The target is the TATA-box-binding protein of Cenarchaeum symbiosum.

Target sequence: MLDPRTRPRVVNVVSTSDLVQRVSAKKMAAMPCCMYDEAVYGGRCGYIKTPGMQGRVTVFISGKMISVGARSVRASFGQLHEARLHLVRNGAAGDCKIRPVVRNIVATVDAGRNVPIDRISSRMPGAVYDPGSFPGMILKGLDSCSFLVFASGKMVIAGAKSPDELRRSSFDLLTRLNNAGA

Starting minibinder sequence: DPDAFEELLRELAGEDEPVSPESVRRAREVLKQHARKSLEDFLKDELDDDDIPDFFDDILEPF

Predicted starting complex, target first:
């Protein structure tokens, strides 16, 4: 049987924040660690990547920001705070507070053994498994998460909106696999 | 790094499982749909409809 308490490993967090003010395109085009090109998406956004970021932050002229590529919620929120600070220090935005929000967590789970997905996929309602097209079994969770399950026992969870939801989704996935005969 | 996602997928599938370009694209689509759904309201009126697919490919490419 799989251990339902196996910890997922976060590989990407998408988070957002809003400066609630316009951001200067002219200043973004001139400041370090920022790429801004008026030909890209009608000049509506720029990209900030400082040396400490695991990923990067997209900054819209409206003040909306999107953080991607961080491997934890803390790091993802840290990227938004760093982007805000960078914009303020370079005069592209006025001083402000932000309220970061998690939008999507992608994580992997390693069961540590093979999973007989060819045998159990027919016993799991809604499972999609076509090994000629894709080697993994695709499942939907009840809380809107998606799961990719491979015969190696490695899995992907996508769509969680908090670390708690991620842990619950991981537990539910592994329990469903056990019940199907994993 | 676009090769990083393909390498992760190959690791997940195992040595004996084939991983085609179609499999990489399909797995990427599954993962991206959740980010797209969660961001739609946040990005309302920020992008033209024609830009939306390319924008999501752009911001989610590293995974």
């Amino acid at each position: 049987m799989l251990d339902p308490r196996t910890r997922p490993r976060v590989v990407n967090v998408v988070s957002t924040s809003d400066l609630v003010q316009r951001v200067s395109a002219k200043k973004m085009a001139a400041m370090p660690c920022c790429m801004y090109d008026e030909a890209v998406y009608g000049g509506r956004c720029g990209y900030i990547k400082t040396p400490g970021m695991q990923g990067r932050v997209t900054v819209f002229i409206s003040g909306k920001m999107i953080s991607v590529g961080a491997r934890s919620v803390r790091a993802s929120f840290g990227q938004l705070h760093e982007a805000r600070l960078h914009l303020v220090r370079n005069g592209a935005a006025g001083d402000c507070k932000i309220r970061p929000v998690v939008r999507n967590i992608v994580a992997t789970v390693d069961a540590g053994r093979n999973v007989p997905i060819d045998r159990i996929s027919s016993r799991m309602p809604g499972a999609v498994y076509d090994p000629g097209s894709f080697p993994g079994m695709i499942l939907k969770g009840l809380d809107s998460c998606s799961f990719l399950v491979f015969a190696s026992g490695k899995m992907v969870i996508a769509g969680a909106k908090s670390p708690d939801e991620l842990r619950r989704s991981s537990f539910d996935l592994l329990t469903r696999l056990n019940n199907a005969g994993a | 790094d676009p090769d990083a996602f393909e390498e992760l997928l190959r690791e997940l599938a195992g040595e004996d499982e084939p991983v085609s370009p179609e499999s990489v694209r399909r797995a990427r689509e599954v993962l991206k749909q959740h980010a797209r759904k969660s961001l739609e309201d946040f990005l309302k009126d920020e992008l033209d409809d024609d830009d939306i697919p390319d924008f999501f490919d752009d911001i989610l490419e590293p995974f």

All structures and outcomes here are computed predictions, and real binding may differ.

The first design makes the substitution Phe42Glu in the binder's second helix, where the ring lies against target Thr16, Ser17, Lys64, Met65, Ile66 and Arg103. The result is a poorer predicted binder than the starting design. Glu42 still touches Thr16 and forms salt bridges with Lys64 and Arg103, but these apparently cannot replace the lost nonpolar contact. The starting design remains the running best.

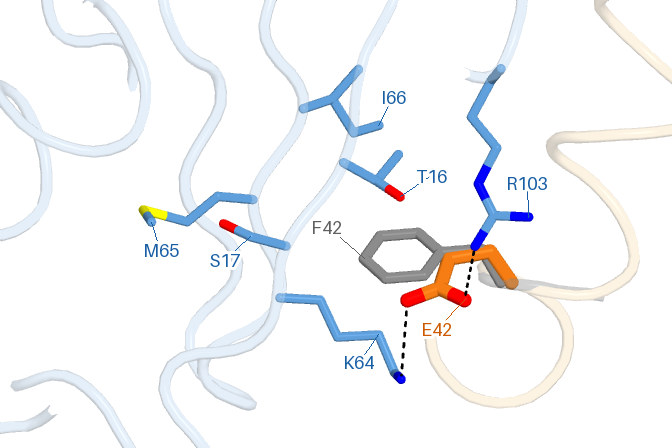
Phe42Glu near target Thr16, Lys64, Ile66 and Arg103, with the old side chain gray, the new one orange and target residues blue. Throughout, dashed lines are the polar contacts of just the one model drawn; the description keeps to bonds found in a majority of the models.

The next design combines Arg26Asp, Leu43Phe and Asp48Ser. In the second helix, Arg26 touches target Phe134 and Leu43 touches target Phe60 and Ile66, while loop residue Asp48 pairs with target Arg44. By the model, this design is less likely to bind. Phe43 adds contact with Thr16, but Asp26 has no steady partner and Ser48 cannot form the salt bridge. Those losses may outweigh the gain.

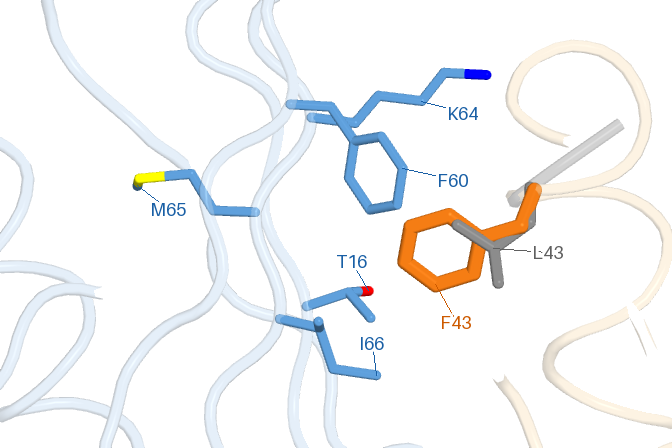
Leu43Phe beside target Thr16, Phe60 and Ile66.

Leu9Glu, Phe55Tyr and Phe63Leu come next. Leu9, in the first helix, meets target Phe134 and Phe150; Phe55, in the third, rests on target Tyr41, Thr58, Phe60 and Ile66; and the terminal Phe63 reaches target Val11, Asn12 and Val106. Together they give a poorer predicted binder. Tyr55 keeps its neighbors and adds a hydrogen bond to Thr58, but Glu9 leaves the aromatic pair and Leu63 shifts to target Lys49. Giving up two hydrophobic patches is the likely cost.

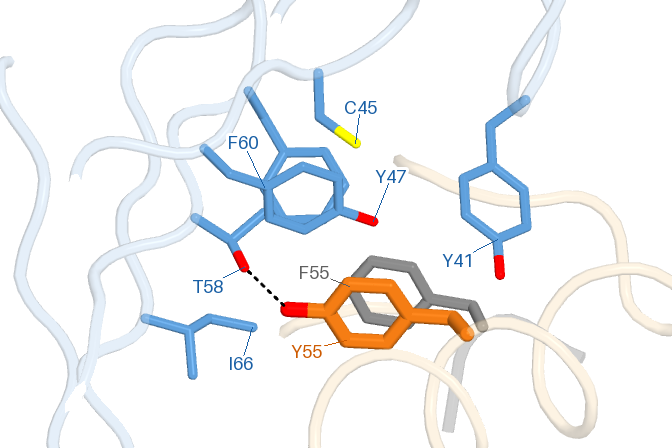
Phe55Tyr among target Tyr41, Thr58, Phe60 and Ile66.

His34Ala shortens a second-helix residue that touches target Cys145, Ser146, Ala158 and Gly159 and hydrogen-bonds to Ser146. The design is about as likely to bind as the running best, by the model, and is not kept. Ala34 touches only Ala158, which suggests that the histidine's many contacts bring little net benefit.

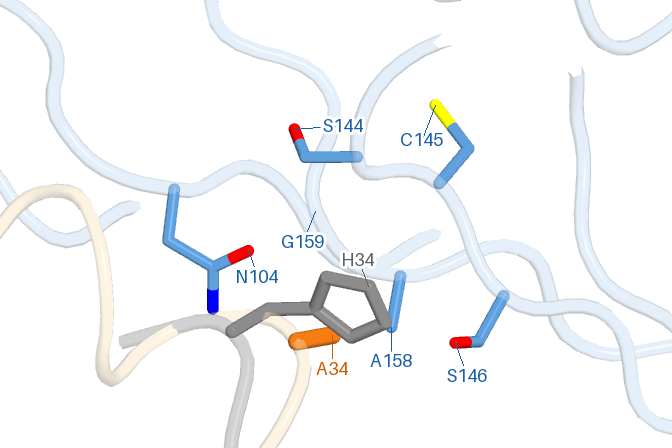
His34Ala opposite target Cys145, Ser146, Ala158 and Gly159.

Phe42Thr, Leu43Pro and Phe63Glu replace three hydrophobic residues: two neighbors over the target strands bearing Phe60, Lys64 and Ile66, and the terminal ring by target Val11 and Val106. This is a far poorer predicted binder, and the model cannot place it reliably. Lost nonpolar surface could be responsible, as could the proline, which lacks the backbone hydrogen that a helix needs.

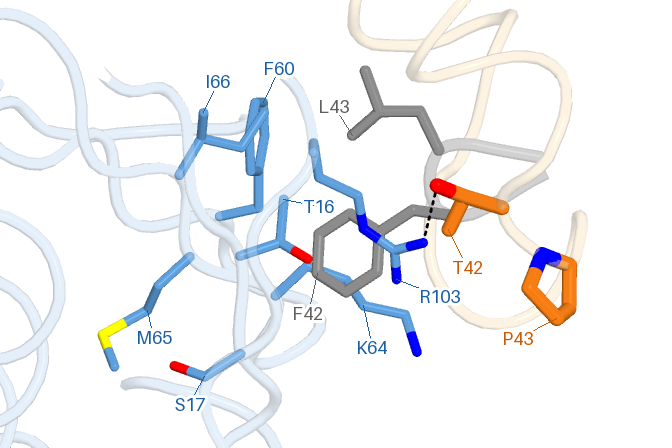
Phe42Thr and Leu43Pro near target Thr16, Phe60, Lys64 and Ile66.

Another design joins Ser23Ala and Leu31Pro, both in the second helix, with Phe55Tyr. Ser23 touches target Phe134 and hydrogen-bonds to the backbone of target Ser133, Leu31 meets target Val106, and Phe55 lies by target Tyr41 and Phe60. The model makes this design less likely to bind. Ala23 loses the hydrogen bond, Pro31 only grazes the target, and Tyr55 again bonds to Thr58. A proline in mid-helix is a plausible cause, though its effect is not isolated.

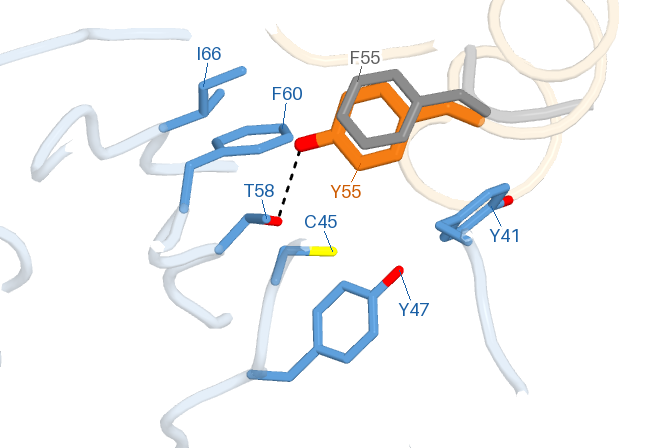
Phe55Tyr with target Tyr41, Thr58, Phe60 and Ile66 around it.

Lys37Asp reverses the charge of a second-helix residue that has no lasting contact with the target. It yields a better predicted binder and becomes the running best. Asp37 has no steady partner either. Elsewhere, binder Leu12 gains target Val156 and binder Asp51 loses its salt bridge to target Arg44, but the contacts do not explain the improvement.

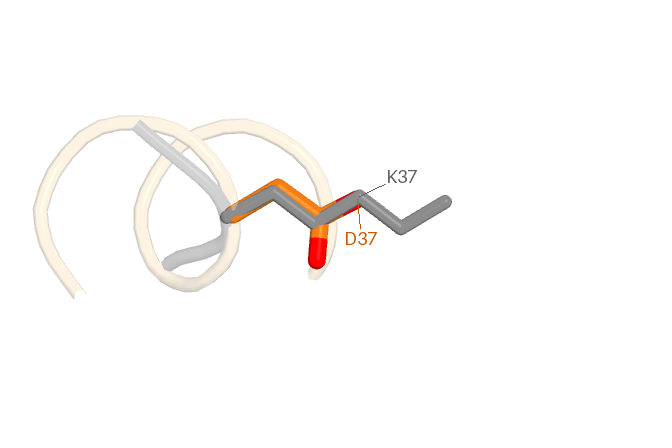
Lys37Asp, with no target residue close enough to be drawn.

On this background come Ser38Gly, Glu46Asp and Asp51Glu. In the second helix, Ser38 touches target Arg103, and Glu46 meets target Phe60, hydrogen-bonds to Ser62 and pairs with Lys64. Asp51, in the third helix, touches target Tyr41. The design is a poorer predicted binder. Asp46 keeps both polar links and Glu51 forms a salt bridge with target Arg44, but Gly38 scarcely reaches Arg103, and binder Phe42 loses target Met65 and Ile66. That thinner packing may account for the decline.

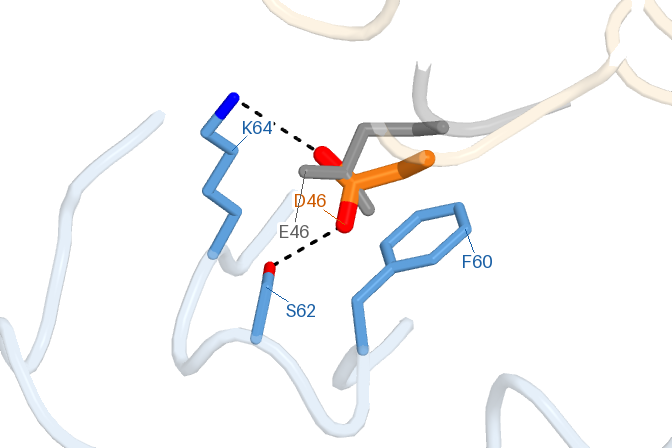
Glu46Asp beside target Phe60, Ser62 and Lys64.

Ala27Arg, Asp51Ala and Phe63Tyr alter a second-helix contact with target Phe134, a third-helix contact with target Tyr41, and the terminal contact with target Val11, Asn12 and Val106. By the model, the design is far less likely to bind, and no dependable arrangement of the complex emerges. A long, charged side chain at position 27 may suit its nonpolar surroundings badly, but the three effects cannot be separated.

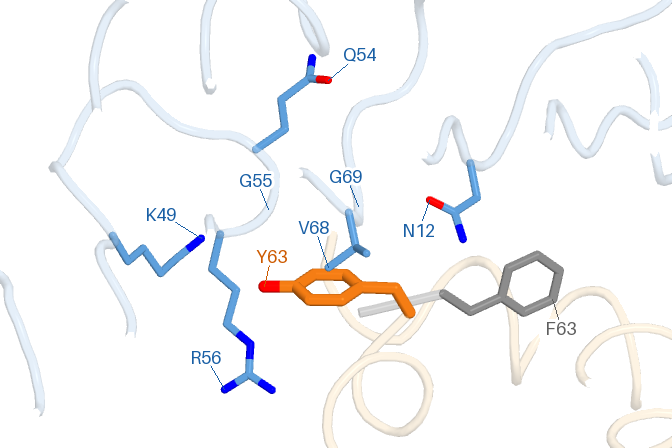
Phe63Tyr, shown with target Asn12, Lys49, Arg56 and Val68.

Phe63Val, made alone, shrinks the terminal residue that touches target Val11, Asn12 and Val106. A poorer predicted binder results. Val63 retains only Asn12, and binder Pro62 loses target Arg56 and Val68. The larger ring probably helps hold the tail against the target's valines.

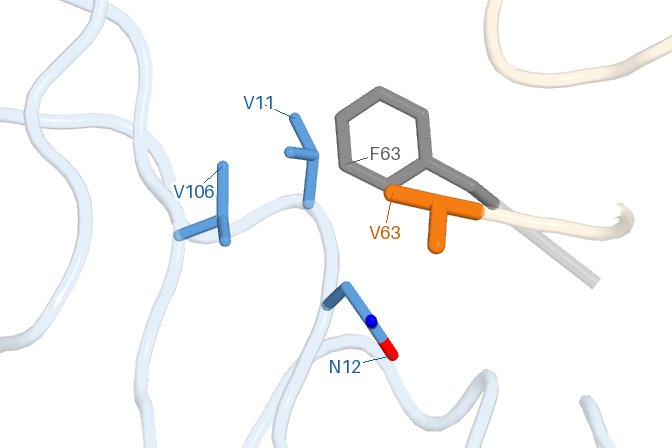
Phe63Val near target Val11, Asn12 and Val106.

Phe55Leu removes the third-helix ring that spans target Tyr41, Thr58, Phe60 and Ile66. This design is less likely to bind, by the model. Leu55 keeps Tyr41 and Phe60 but loses the other two, along with the backbone hydrogen bond to Tyr41. Phenylalanine and tyrosine both reach all four, so leucine seems too small to cover the site.

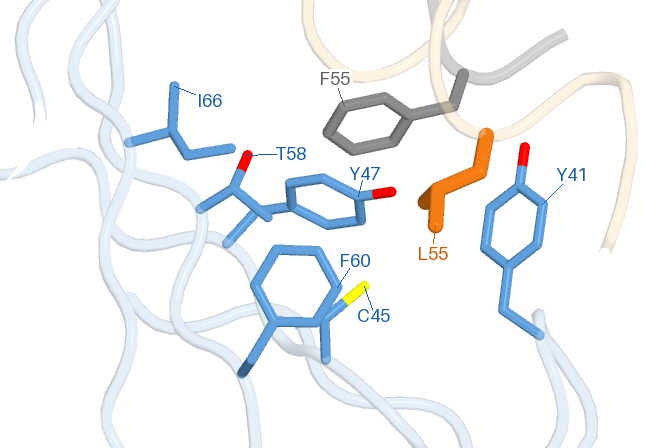
Phe55Leu among target Tyr41, Thr58, Phe60 and Ile66.

Leu9Val, His34Tyr and Ser38Tyr follow. Leu9 lies on target Phe134 and Phe150, His34 sits by target Ser146 and Ala158, and Ser38 touches target Arg103. The combination is a much poorer predicted binder, with no trustworthy placement on the target. Two bulky rings one helical turn apart may crowd the interface, and the shorter valine may also contribute.

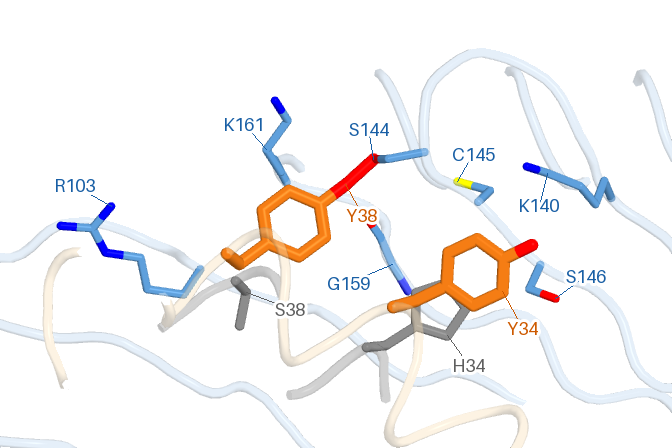
His34Tyr and Ser38Tyr near target Arg103, Ser146 and Gly159.

The next design carries Leu8Asn, Phe42Leu and Asp54Gln. Leu8, in the first helix, just brushes target Thr108; Phe42 covers target Thr16, Ser17, Lys64, Met65 and Ile66; and Asp54, in the third helix, touches target Tyr41. The model finds it more likely to bind, and all three substitutions enter the running best. Asn8 has no steady contact, Leu42 meets Thr16, Lys64 and target Phe60, and Gln54 keeps only a backbone hydrogen bond to Tyr41. Binder Leu31 trades target Val106 for Leu148 and Val156, so the helix may sit more favorably, but no one substitution can be credited.

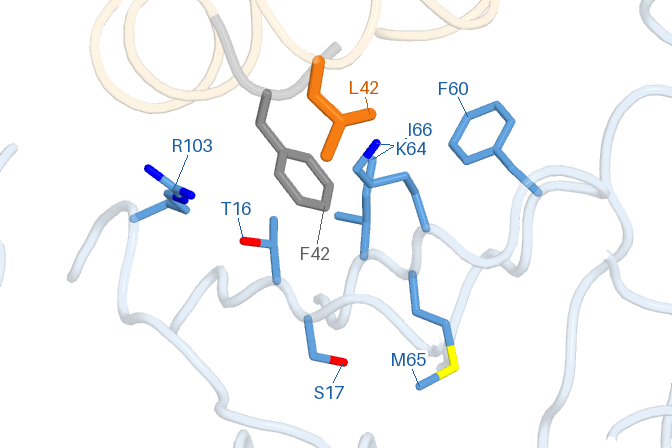
Phe42Leu beside target Thr16, Phe60, Lys64 and Ile66.

Ala27Phe enlarges a small second-helix residue that touches target Phe134. This is a better predicted binder, and it becomes the running best. Phe27 reaches both Phe134 and target Leu148, while binder Arg26, Val30 and Leu31 gain target Phe134, Leu148 and Val106, respectively. The ring probably fills hydrophobic space that alanine leaves open, outweighing a few contacts lost nearby.

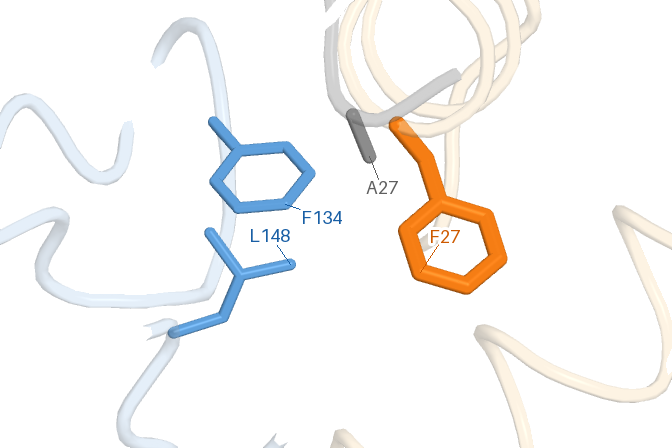
Ala27Phe against target Phe134 and Leu148.

Pro62Phe changes a tail residue that has no persistent target contact in the running best. By the model, binding becomes less likely. Phe62 meets target Gly55, Arg56, Val68 and Gly69, but binder Glu61 loses Val68 and Gly69, and binder Asp58 loses its backbone hydrogen bond to Arg56. The ring appears to gain its contacts by displacing its neighbors.

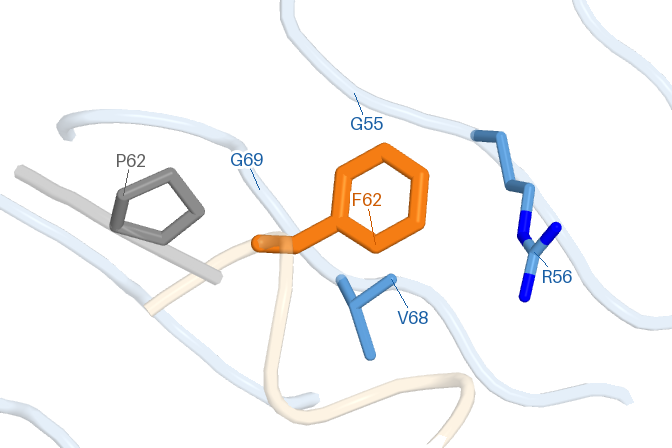
Pro62Phe near target Gly55, Arg56, Val68 and Gly69, with the old binder laid onto the new pose.

His34Phe, Ala35Arg and Glu61Val are made together. His34 hydrogen-bonds to target Ser146 and touches Cys145, Ala158 and Gly159; its helical neighbor Ala35 grazes target Asn104; and Glu61 lies on target Val68 and Gly69. The outcome is a poorer predicted binder. Phe34 touches Ser146 and Ala158 and bonds to Asn104 through the backbone, Arg35 reaches target Val14, and Val61 keeps the same partners. Since alanine is tolerated at position 34, added bulk is a likelier cause than the lost Ser146 bond.

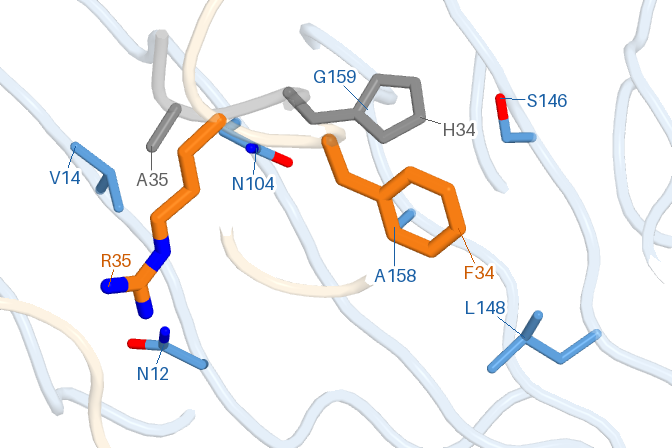
His34Phe and Ala35Arg near target Val14, Asn104, Ser146 and Ala158.

Ala4Arg places a charge in the first helix, at a position with no steady target contact. The design is an equally good predicted binder, or nearly so, and is not adopted. Arg4 also stays clear of the target, which probably explains the indifference.

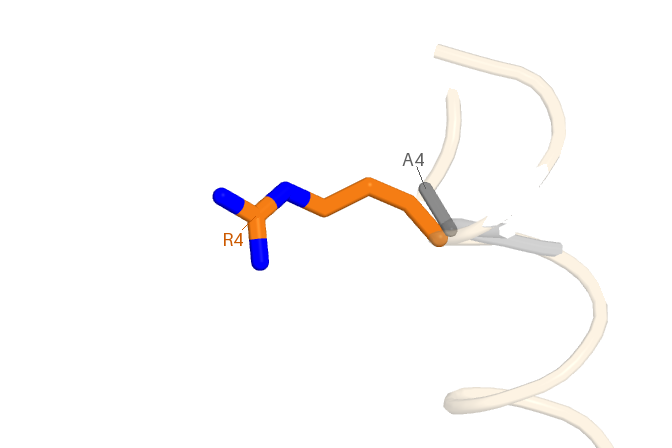
Ala4Arg, with no target residue near enough to appear.

Ser38Gly, Leu42Phe and Glu46Asp alter successive turns of the second helix. Ser38 touches target Arg103, Leu42 meets target Thr16 and Lys64, and Glu46 contacts target Phe60, Ser62 and Lys64. The design is about as likely to bind, by the model, and the running best stands. Gly38 has little contact, Phe42 adds a backbone hydrogen bond to Lys64, and Asp46 forms a salt bridge with that lysine. Gains and losses may cancel, and position 42 seems to accept either hydrophobic residue.

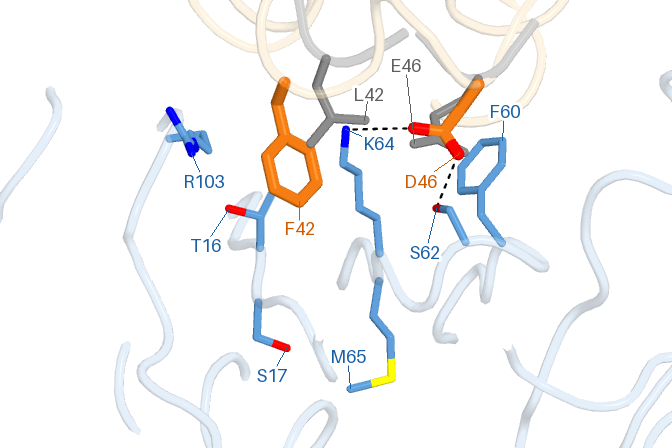
Leu42Phe and Glu46Asp beside target Thr16, Phe60, Ser62 and Lys64.

The best design overall carries Leu8Asn, Ala27Phe, Lys37Asp, Phe42Leu and Asp54Gln. It is a far better predicted binder than the starting design, and its interface is modelled with confidence.

Final sequence: DPDAFEENLRELAGEDEPVSPESVRRFREVLKQHARDSLEDLLKDELDDDDIPQFFDDILEPF

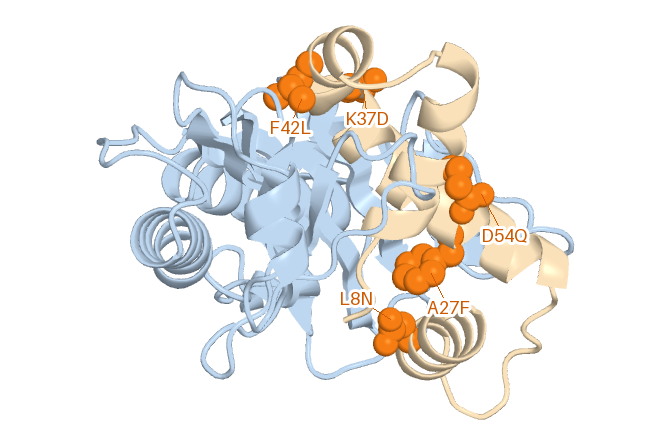
The final complex, with the target pale blue, the binder pale orange and the side chains that differ from the start as orange spheres.

Against this target, the predictions favor hydrophobic side chains spread along the strands and the Phe134 loop. The clearest preferences, each supported by a single substitution, are for phenylalanine at binder position 27, against target Phe134 and Leu148; at 55, over target Tyr41, Thr58, Phe60 and Ile66; and at 63, by target Val11 and Val106. Position 42, near target Thr16 and Lys64, suits leucine or phenylalanine. The leucines at binder positions 9, 31 and 43 also seem worth keeping, though they are changed only in combinations. At binder position 37, aspartate is favored over lysine for reasons the contacts leave open, and position 34 accepts histidine or alanine.

The predictions disfavor exchanging nonpolar contact for salt bridges, shrinking the rings at 55 and 63, and putting phenylalanine at 62, where it seems to displace existing contacts. On the weaker evidence of combined substitutions, they also disfavor proline within the second helix and added bulk at binder positions 34, 35 and 38.